Researcher: The target is a DUF1488 family protein from an unclassified Burkholderia.

Its sequence is: MDRSSLVWAGVPHSSDGVVFQIQVGRGLQRFHIPRSILERAFDLERLASDARQIECFYEHLAPILAVARKARSIAKADTVSLKVADFVRTGSAWTGQDSWVVTR

The starting antibody Fv, numbered sequentially along each chain, is: VH: EVQLVESGGGVVQPGGSLRLSCVASGFTLHIYPINWVRQAPGKGLEWVAFVLFIINIKYYAESVRGRFTISRDDSKNTVFLQMDSLRPEDTAIYYCAKSSNDVDDSSYEIVLEHWGQGTLVTVSS VL: QSALTQPASVSGSPGQSITISCTGTSSDIIDGAPISWYRQHPGEAPKAIIFDASHRPSGISNRFSGSKFGNTASLTISGLQAEDEADYYCAAIGVGGRWLFGGGTKVTVL

Computed backbone of the complex, before any changes:
């Protein structure tokens, strides 16, 4: 886990997942992981509280940061929203389906 | 309601030790960043230390590294700041402060939103 | 030794506007780091009044506004009142996740 790159994380007012920032060089890159990904990839319960969302995010920080770094290398945006495809691409070749797999 | 209450300040001689407590209520310490900030008499604010317990991250100001240690007691929702090898320049009011984990669509809530009342540490002969 | 530079004092008359600058010049400042502002009345703990350069926490008067251009943030207090007499600090997240504070500005209401 690259602890030195994560600067901050919080839950947006919509309660839709977690917004977080990592340090890249001397700058910051903001990301969004939607609630649906936390639910589908990381076993977050439906209707989970904001505290549970942030807890789930931290419990799975390493794989989330790995996906975020890859997504950042492709896109230049103020906020890079992570997508289901970003996680499915990690492990989808084995099933041949529109299912998704996250390596822990 | 979120509250933070510091205690454990007092008068000690140089080289002495103190343990400050920050008792939190209204939120779970485990998942929220907690910072210690100090203010010498008549001076400005100086960041001292940061902790985020869920991922076991602790950072210390260079001026206190190796002398100050953060720990917790989860059963009492309390953060401790153990201060060893105290120096006269450590004399200050010590605050604990909680960062927010909230954000709106257009802003970052990187802010020390809740502060305790502070506890005074005096290091003098 | 402050990584963020503020004027030592600013004064104004009741009803007028004043502006406090906060300029980051240290290599310890993260580029684009959000700026927050804190007000401290004597004998009290600091209270956040602005975050992310321009946003107000709940309960903070709209007389307080903030902006940022380049590496300089500004806090403006309009309709200056006696209760605004206090010390004001800017702050930012620095490299390594630590907080950096400005040296503080004493606001005097004349």
């Amino acid at each position: 886990m690259d602890r030195s790159s994560l600067v901050w994380a919080g839950v947006p007012h919509s309660s839709d997942g977690v917004v977080f920032q990592i340090q890249v060089g001397r700058g910051l890159q903001r990301f969004h992981i939607p609630r649906s990904i936390l639910e589908r990839a990381f076993d977050l319960e439906r209707l989970a509280s904001d505290a549970r969302q942030i807890e789930c995010f931290y419990e799975h920080l390493a794989p989330i940061l790995a996906v975020a770094r890859k997504a950042r290398s492709i896109a230049k945006a103020d906020t890079v929203s992570l997508k289901v495809a970003d996680f499915v691409r990690t492990g989808s070749a084995w099933t041949g389906q529109d299912s998704w797999v996250v390596t822990r | 309601e979120v509250q933070l209450v510091e205690s454990g300040g007092g008068v000690v001689q140089p080289g002495g030790s103190l343990r400050l407590s920050c008792v939190a209520s209204g939120f779970t310490l485990h998942i929220y960043p907690i910072n210690w900030v100090r203010q010498a008499p008549g001076k400005g604010l100086e960041w001292v230390a940061f902790v985020l317990f869920i991922i076991n991250i602790k950072y210390y100001a260079e001026s206190v590294r190796g002398r100050f240690t953060i720990s917790r007691d989860d059963s009492k929702n309390t953060v401790f700041l153990q201060m060893d090898s105290l120096r006269p320049e450590d004399t200050a009011i010590y605050y604990c402060a909680k960062s927010s984990n909230d954000v709106d669509d257009s802003s970052y809530e990187i802010v020390l939103e809740h502060w305790g009342q502070g506890t005074l540490v005096t290091v003098s002969s | 030794q402050s990584a963020l530079t503020q004027p030592a004092s600013v004064s104004g008359s009741p009803g007028q506007s004043i502006t406090i600058s906060c300029t980051g010049t240290s290599s310890d400042i993260i580029d684009g780091a959000p700026i927050s502002w804190y007000r401290q009345h004597p004998g009290e703990a600091p209270k956040a009044i602005i975050f992310d350069a321009s946003h107000r926490p709940s309960g903070i008067s709209n007389r307080f506004s903030g902006s940022k251009f380049g590496n300089t943030a500004s806090l403006t207090i309009s309709g200056l009142q006696a209760e605004d007499e206090a010390d004001y600090y800017c702050a930012a997240i620095g490299v390594g996740g630590r907080w950096l504070f400005g040296g503080g500005t004493k606001v005097t209401v004349l």

Modeller: Every structure and every effect on binding here is a computed prediction, not a measurement.

Researcher: Would the VL Ala33Glu variant hurt the binder's grip on the target?

Modeller: Yes, it is predicted to weaken binding. VL Ala33, in CDR-L1, just brushes the target's Leu28, and with glutamate there the complex has no reliable modelled arrangement. That leaves no new contacts to inspect, but a longer, charged side chain may be a poor neighbour for leucine. The alanine stays.

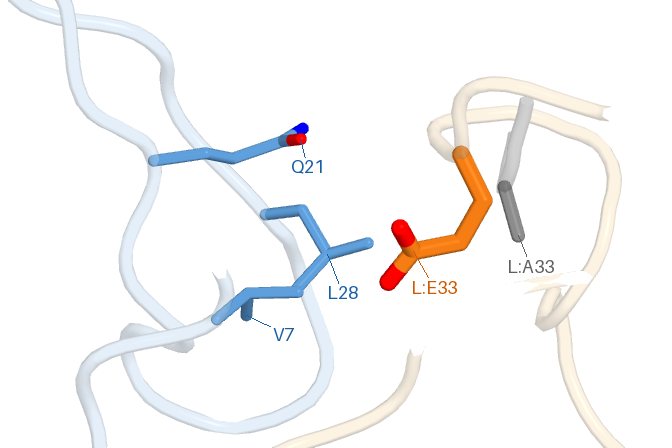
VL Ala33Glu near target Val7, Gln21 and Leu28, with the old side chain gray, the new one orange and the target's residues blue. These views use one predicted model apiece and draw its polar contacts as dashes; some don't hold up in repeat predictions, and the text doesn't count them.

Researcher: If the VH Asp102Tyr variant were made, would it lose grip on the target?

Modeller: No, its predicted grip stays about the same. This CDR-H3 aspartate only grazes target Val11, whereas tyrosine lies against the target's Val11, His13 and Asp50 and hydrogen-bonds to Asp50. The binder also shifts, gaining some VH contacts while CDR-L1 loses backbone hydrogen bonds to target Arg26 and contact with target Gly27. The gains and losses may cancel, and the change is not kept.

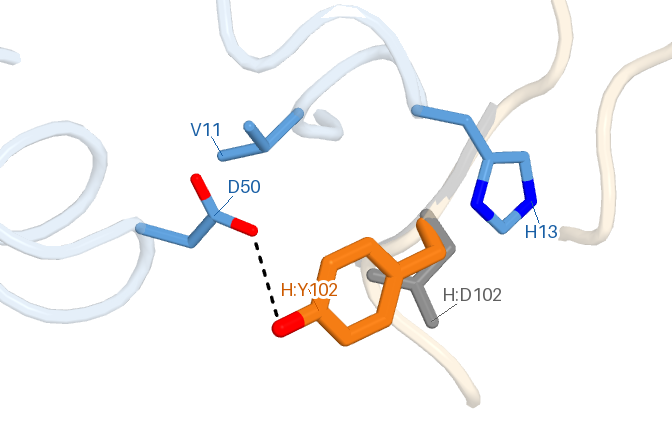
VH Asp102Tyr with target Val11, His13 and Asp50.

Researcher: What consequence does VH Ile55Leu have for binding?

Modeller: Essentially none is predicted. Both side chains rest against Tyr58 and Leu61 on a target helix, as might be expected of hydrophobic residues of equal size. With leucine, this CDR-H2 position also touches target Arg3 and forms a backbone hydrogen bond to it, while VL Ile29 loses its bond to target Arg26. The starting design remains the best so far.

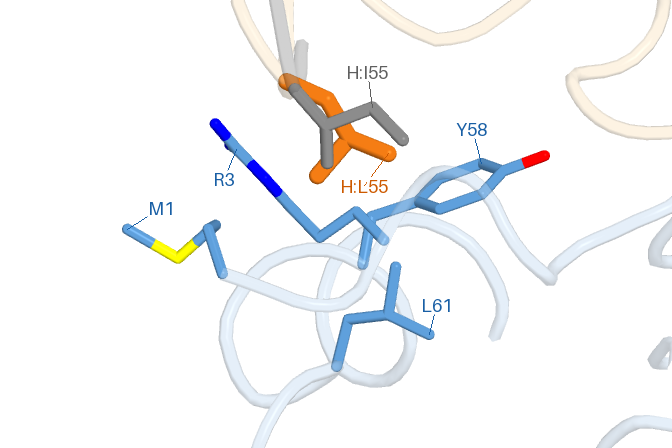
VH Ile55Leu with target Arg3, Tyr58 and Leu61.

Researcher: Can I order VH Leu52Asp, VL Ser27Tyr and VL Asp31Phe together without worrying about losing binding?

Modeller: No, predicted binding drops sharply. Beforehand, VH Leu52 sits against target Tyr58, VL Ser27 makes a backbone hydrogen bond to target Arg26, and VL Asp31 holds that arginine through both a salt bridge and its backbone. Afterwards there is no dependable picture of the complex. Putting a charge against an aromatic ring, removing a salt bridge and crowding CDR-L1 could each do harm, but their effects cannot be separated. All three are dropped.

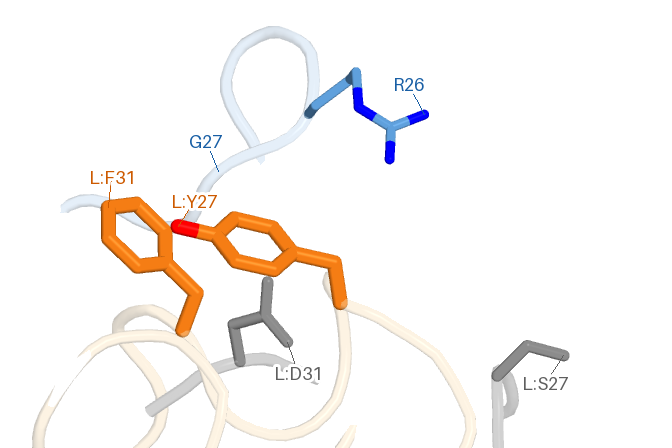
VL Asp31Phe and VL Ser27Tyr with target Arg26 and Gly27.

Researcher: Would the VH Tyr108Ser variant hurt the binder's grip?

Modeller: No, modelled binding holds steady. The tyrosine, in CDR-H3, lies against Gln21 and Arg30 on the target's strands. Serine hydrogen-bonds to those same residues instead, and VL Val95 gains contact with target Gln23. These polar partners seem to accept a small hydroxyl in place of a ring. With no clear gain, tyrosine stays.

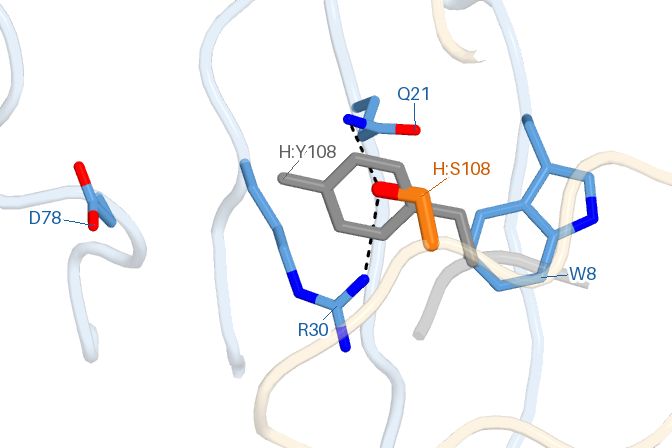
VH Tyr108Ser with target Trp8, Gln21 and Arg30.

Researcher: If the VL Asp28Gln variant were made, would it lose grip?

Modeller: No, its grip is expected to tighten. The aspartate hardly reaches target Arg26, and the glutamine has no consistent contact with the target, so direct contacts do not explain the gain. Nearby, VL Ile29 loses its bond to target Arg26, and VL Asp31 switches its backbone pairing from that residue to target Leu28. VH Ile55 gains a backbone bond to target Arg3, and VH Tyr108 reaches target Val19. Removing the charge may let CDR-L1 settle differently. This becomes the best design so far.

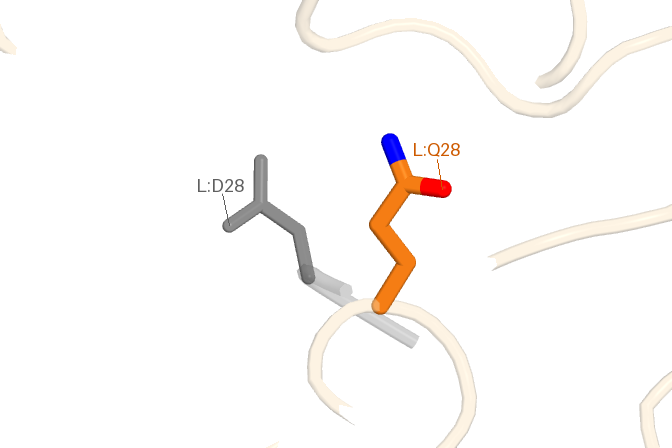
VL Asp28Gln, with no target residue close enough to be drawn.

Researcher: What does VH Asp104Ser do to binding?

Modeller: Predicted binding is about unchanged. In the best design so far, this CDR-H3 aspartate only skims His13 in a target loop, and serine does likewise. The negative charge seems to contribute little, and the change is left out.

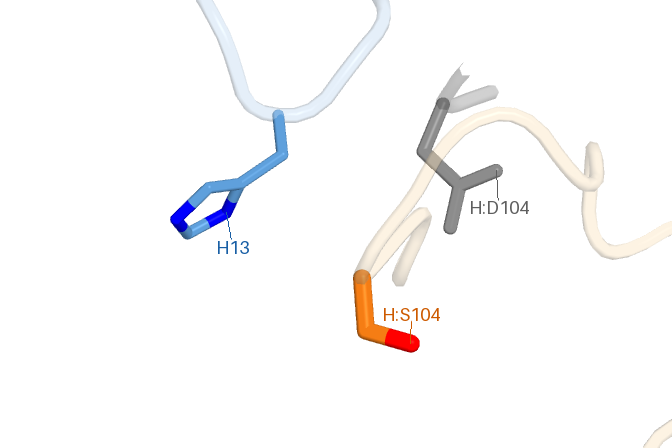
VH Asp104Ser beside target His13, with the old binder laid onto the new pose.

Researcher: Can I order VL Ala33Ser without worrying about losing binding?

Modeller: No, binding is predicted to fall. Alanine and serine both make only glancing contact with target Leu28, so the contacts offer no explanation. Since glutamate also fares worse here, the position may prefer a small nonpolar side chain, perhaps for the sake of the loop's own shape. Alanine stays.

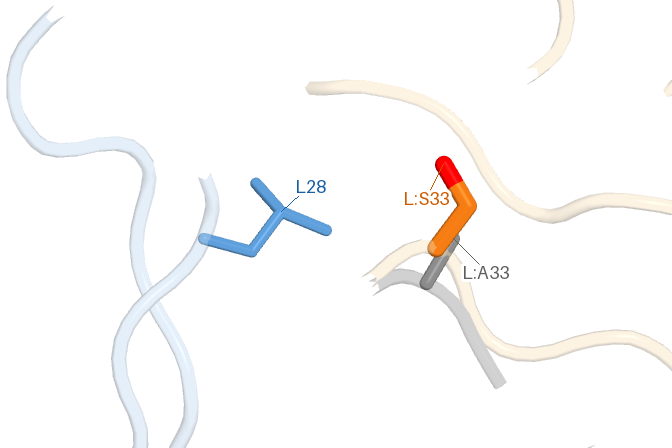
VL Ala33Ser beside target Leu28.

Researcher: Would the VL Val95Pro variant hurt the binder's grip?

Modeller: No, it is predicted to improve it. The valine, in CDR-L3, touches the target's Ser5 and Gln23. Proline keeps both and also reaches target Leu28. Its ring offers a compact nonpolar surface and restricts the backbone, which may hold the loop in a shape that suits the target. It joins VL Gln28 in the best design so far.

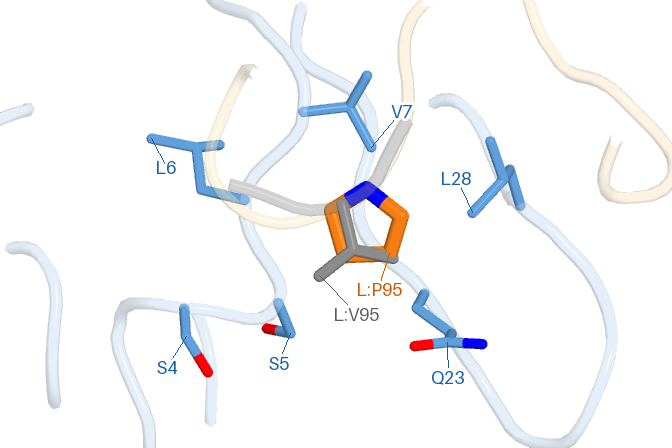
VL Val95Pro with target Ser5, Val7, Gln23 and Leu28.

Researcher: If the VL Pro34Leu variant were made, would it lose grip?

Modeller: No, the modelled grip tightens. This CDR-L1 proline sits at the fringe of the target's Trp8, Gln21 and Arg30, while leucine packs properly against Trp8. A longer hydrophobic side chain plausibly covers the indole ring better. In CDR-H3, VH Asn101 gains a hydrogen bond to the backbone of target Ala9, VH Asp102 gains one to target His13, and VH Asp104 moves against that histidine. The improvement comes despite a lost salt bridge between VL Asp52 and target Arg30. The leucine is carried forward.

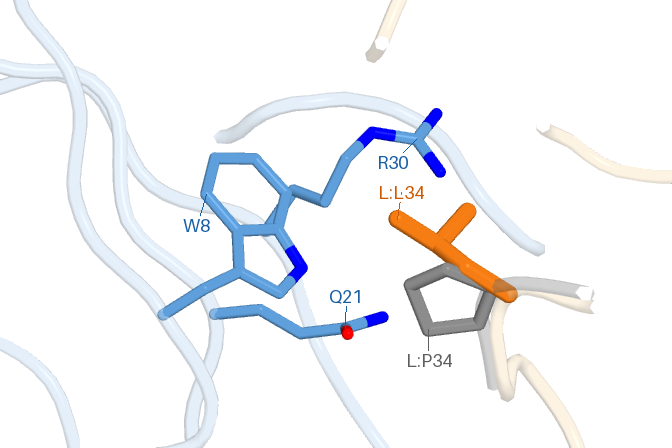
VL Pro34Leu with target Trp8, Gln21 and Arg30.

Researcher: What consequence do VH Ile57Met, VH Ser99Gln and VL Gly94Gln have together?

Modeller: Predicted binding becomes stronger, although little differs at those positions. VH Met57 rests on target Arg3, as the isoleucine does. VH Gln99 just reaches target Trp8, where serine has no lasting contact. VL Gln94 brushes target Val7, whereas glycine brushes both Leu6 and Val7.

Elsewhere, VH His30 now lies against target Glu55 and hydrogen-bonds to it, and VH Asn101 pairs with the backbone of target Val11. Hydrogen bonds to the target's Ala9, His13 and Thr79 are lost. The benefit may come from this resettling, and no single change can take the credit. All three enter the best design so far.

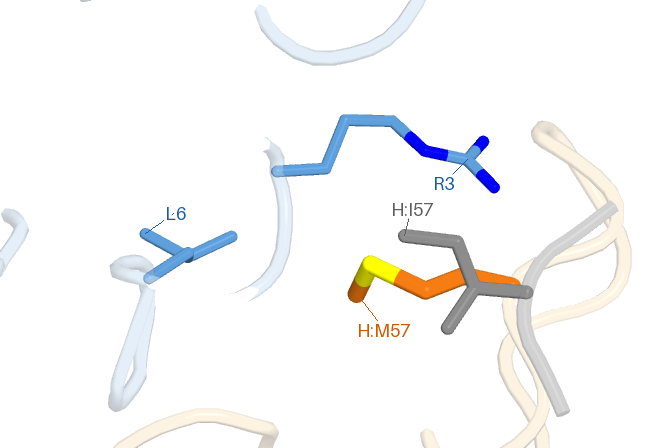
VH Ile57Met with target Arg3 and Leu6.

Researcher: Can I order VH Asp104Leu without worrying about losing binding?

Modeller: Yes, binding is expected to hold steady. Leucine leans on target His13 just as the aspartate now does. The binder gains packing at the target's Gly10 and Val11 but loses some at Val19, Ile54 and Glu55. A hydrophobic side chain brings no evident advantage here, so aspartate stays.

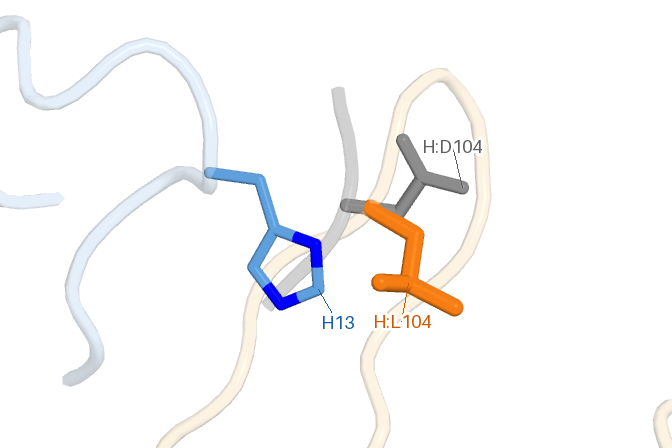
VH Asp104Leu beside target His13.

Researcher: Would a variant with VH Asp104Glu, VH Tyr108Asn and VL Leu34Met hurt the binder's grip?

Modeller: Yes, it is predicted to weaken binding. VH Glu104 has less contact with target His13 than the aspartate. VH Tyr108 by now covers the target's Trp8, Val19 and Arg30 and hydrogen-bonds to Arg30, while asparagine keeps only Trp8. VL Met34 meets that tryptophan as leucine does. VH His30 also lets go of target Glu55, although VL Gly97 gains a backbone bond to target Leu6.

Losing the tyrosine's contacts is a plausible cause, but serine is tolerated there in the starting design, and this variant isolates none of its changes. None is kept.

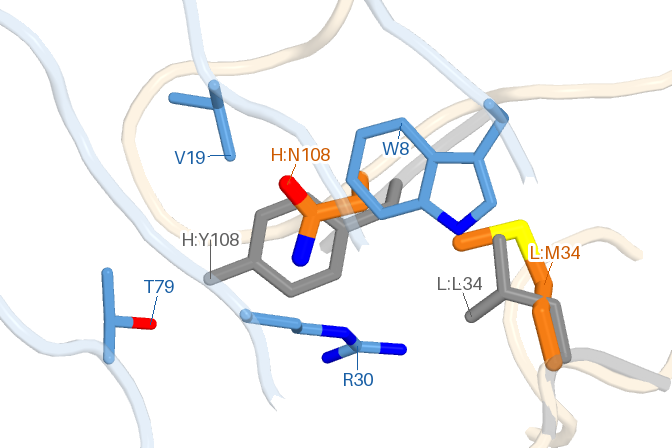
VH Tyr108Asn and VL Leu34Met with target Trp8, Val19 and Arg30.

Researcher: If the VH Ile54Val variant were made, would it lose grip?

Modeller: No, its computed grip is much the same. The CDR-H2 isoleucine spans the target's Glu55 and Tyr58, and the shorter valine keeps only Tyr58. VL Gly97 again gains a backbone bond to target Leu6. Nonpolar contact with the tyrosine may be enough at this position. Isoleucine stays.

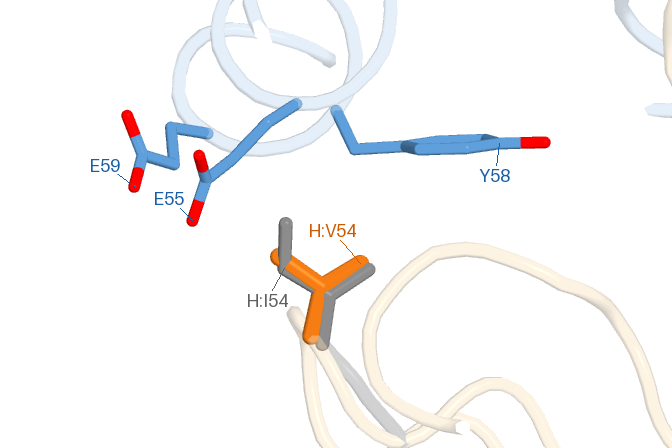
VH Ile54Val with target Glu55 and Tyr58.

Researcher: What consequence does VH Asp104Gly have for binding?

Modeller: Next to none, by the prediction. Without a side chain, the position keeps only a faint contact with target His13. Serine and leucine also make little difference, which suggests that this side chain carries little of the interface. The change is not adopted.

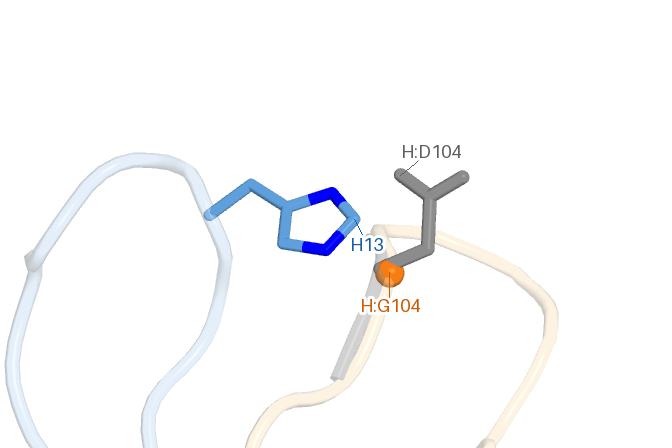
VH Asp104Gly beside target His13.

Researcher: Which design is best overall?

Modeller: The one carrying VH Ile57Met and Ser99Gln with VL Asp28Gln, Pro34Leu, Gly94Gln and Val95Pro. It is predicted to bind far better than the start, with a confidently modelled interface.

Its sequence is: VH: EVQLVESGGGVVQPGGSLRLSCVASGFTLHIYPINWVRQAPGKGLEWVAFVLFIINMKYYAESVRGRFTISRDDSKNTVFLQMDSLRPEDTAIYYCAKQSNDVDDSSYEIVLEHWGQGTLVTVSS VL: QSALTQPASVSGSPGQSITISCTGTSSQIIDGALISWYRQHPGEAPKAIIFDASHRPSGISNRFSGSKFGNTASLTISGLQAEDEADYYCAAIQPGGRWLFGGGTKVTVL

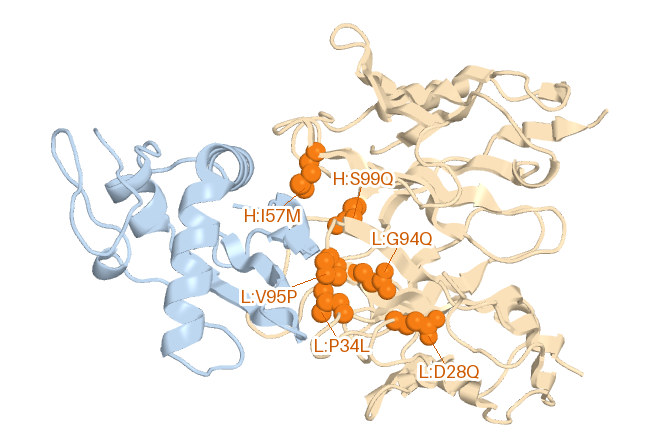
The whole final complex, with the target pale blue, the binder pale orange and the side chains that differ from the start as orange spheres.

Researcher: What does this target want from a binder?

Modeller: The predictions favor hydrophobic cover for its strands. Target Trp8 is met by VL Leu34, VH Tyr108 and VH Ile110, and target Val7 and Leu28 by the compact VL Pro95, alongside VL Ile93 and Ile30. On the target's helix, Tyr58 takes the aliphatic VH Leu52, Ile54 and Ile55, with some freedom of shape at the last two. VH Ile31 lies along the same helix, and VH His30 offers a hydrogen bond to target Glu55.

Backbone pairing also runs through the modelled interface: VH Asn101 and Val103 with the target's Val11 to His13 loop, VL Asp31 with target Leu28, and VL Gly96 with target Ser4 and Leu6. Neutral glutamine is favored over aspartate at VL 28, while VH 104 is permissive.

The predictions argue against polar or charged replacements for VL Ala33. They also disfavor a charge at VH 52 combined with bulky aromatics in CDR-L1, and the joint replacement of VH Asp104, VH Tyr108 and VL Leu34 with glutamate, asparagine and methionine. Extra contacts alone, as with tyrosine at VH 102, need not improve predicted binding when others are lost in exchange.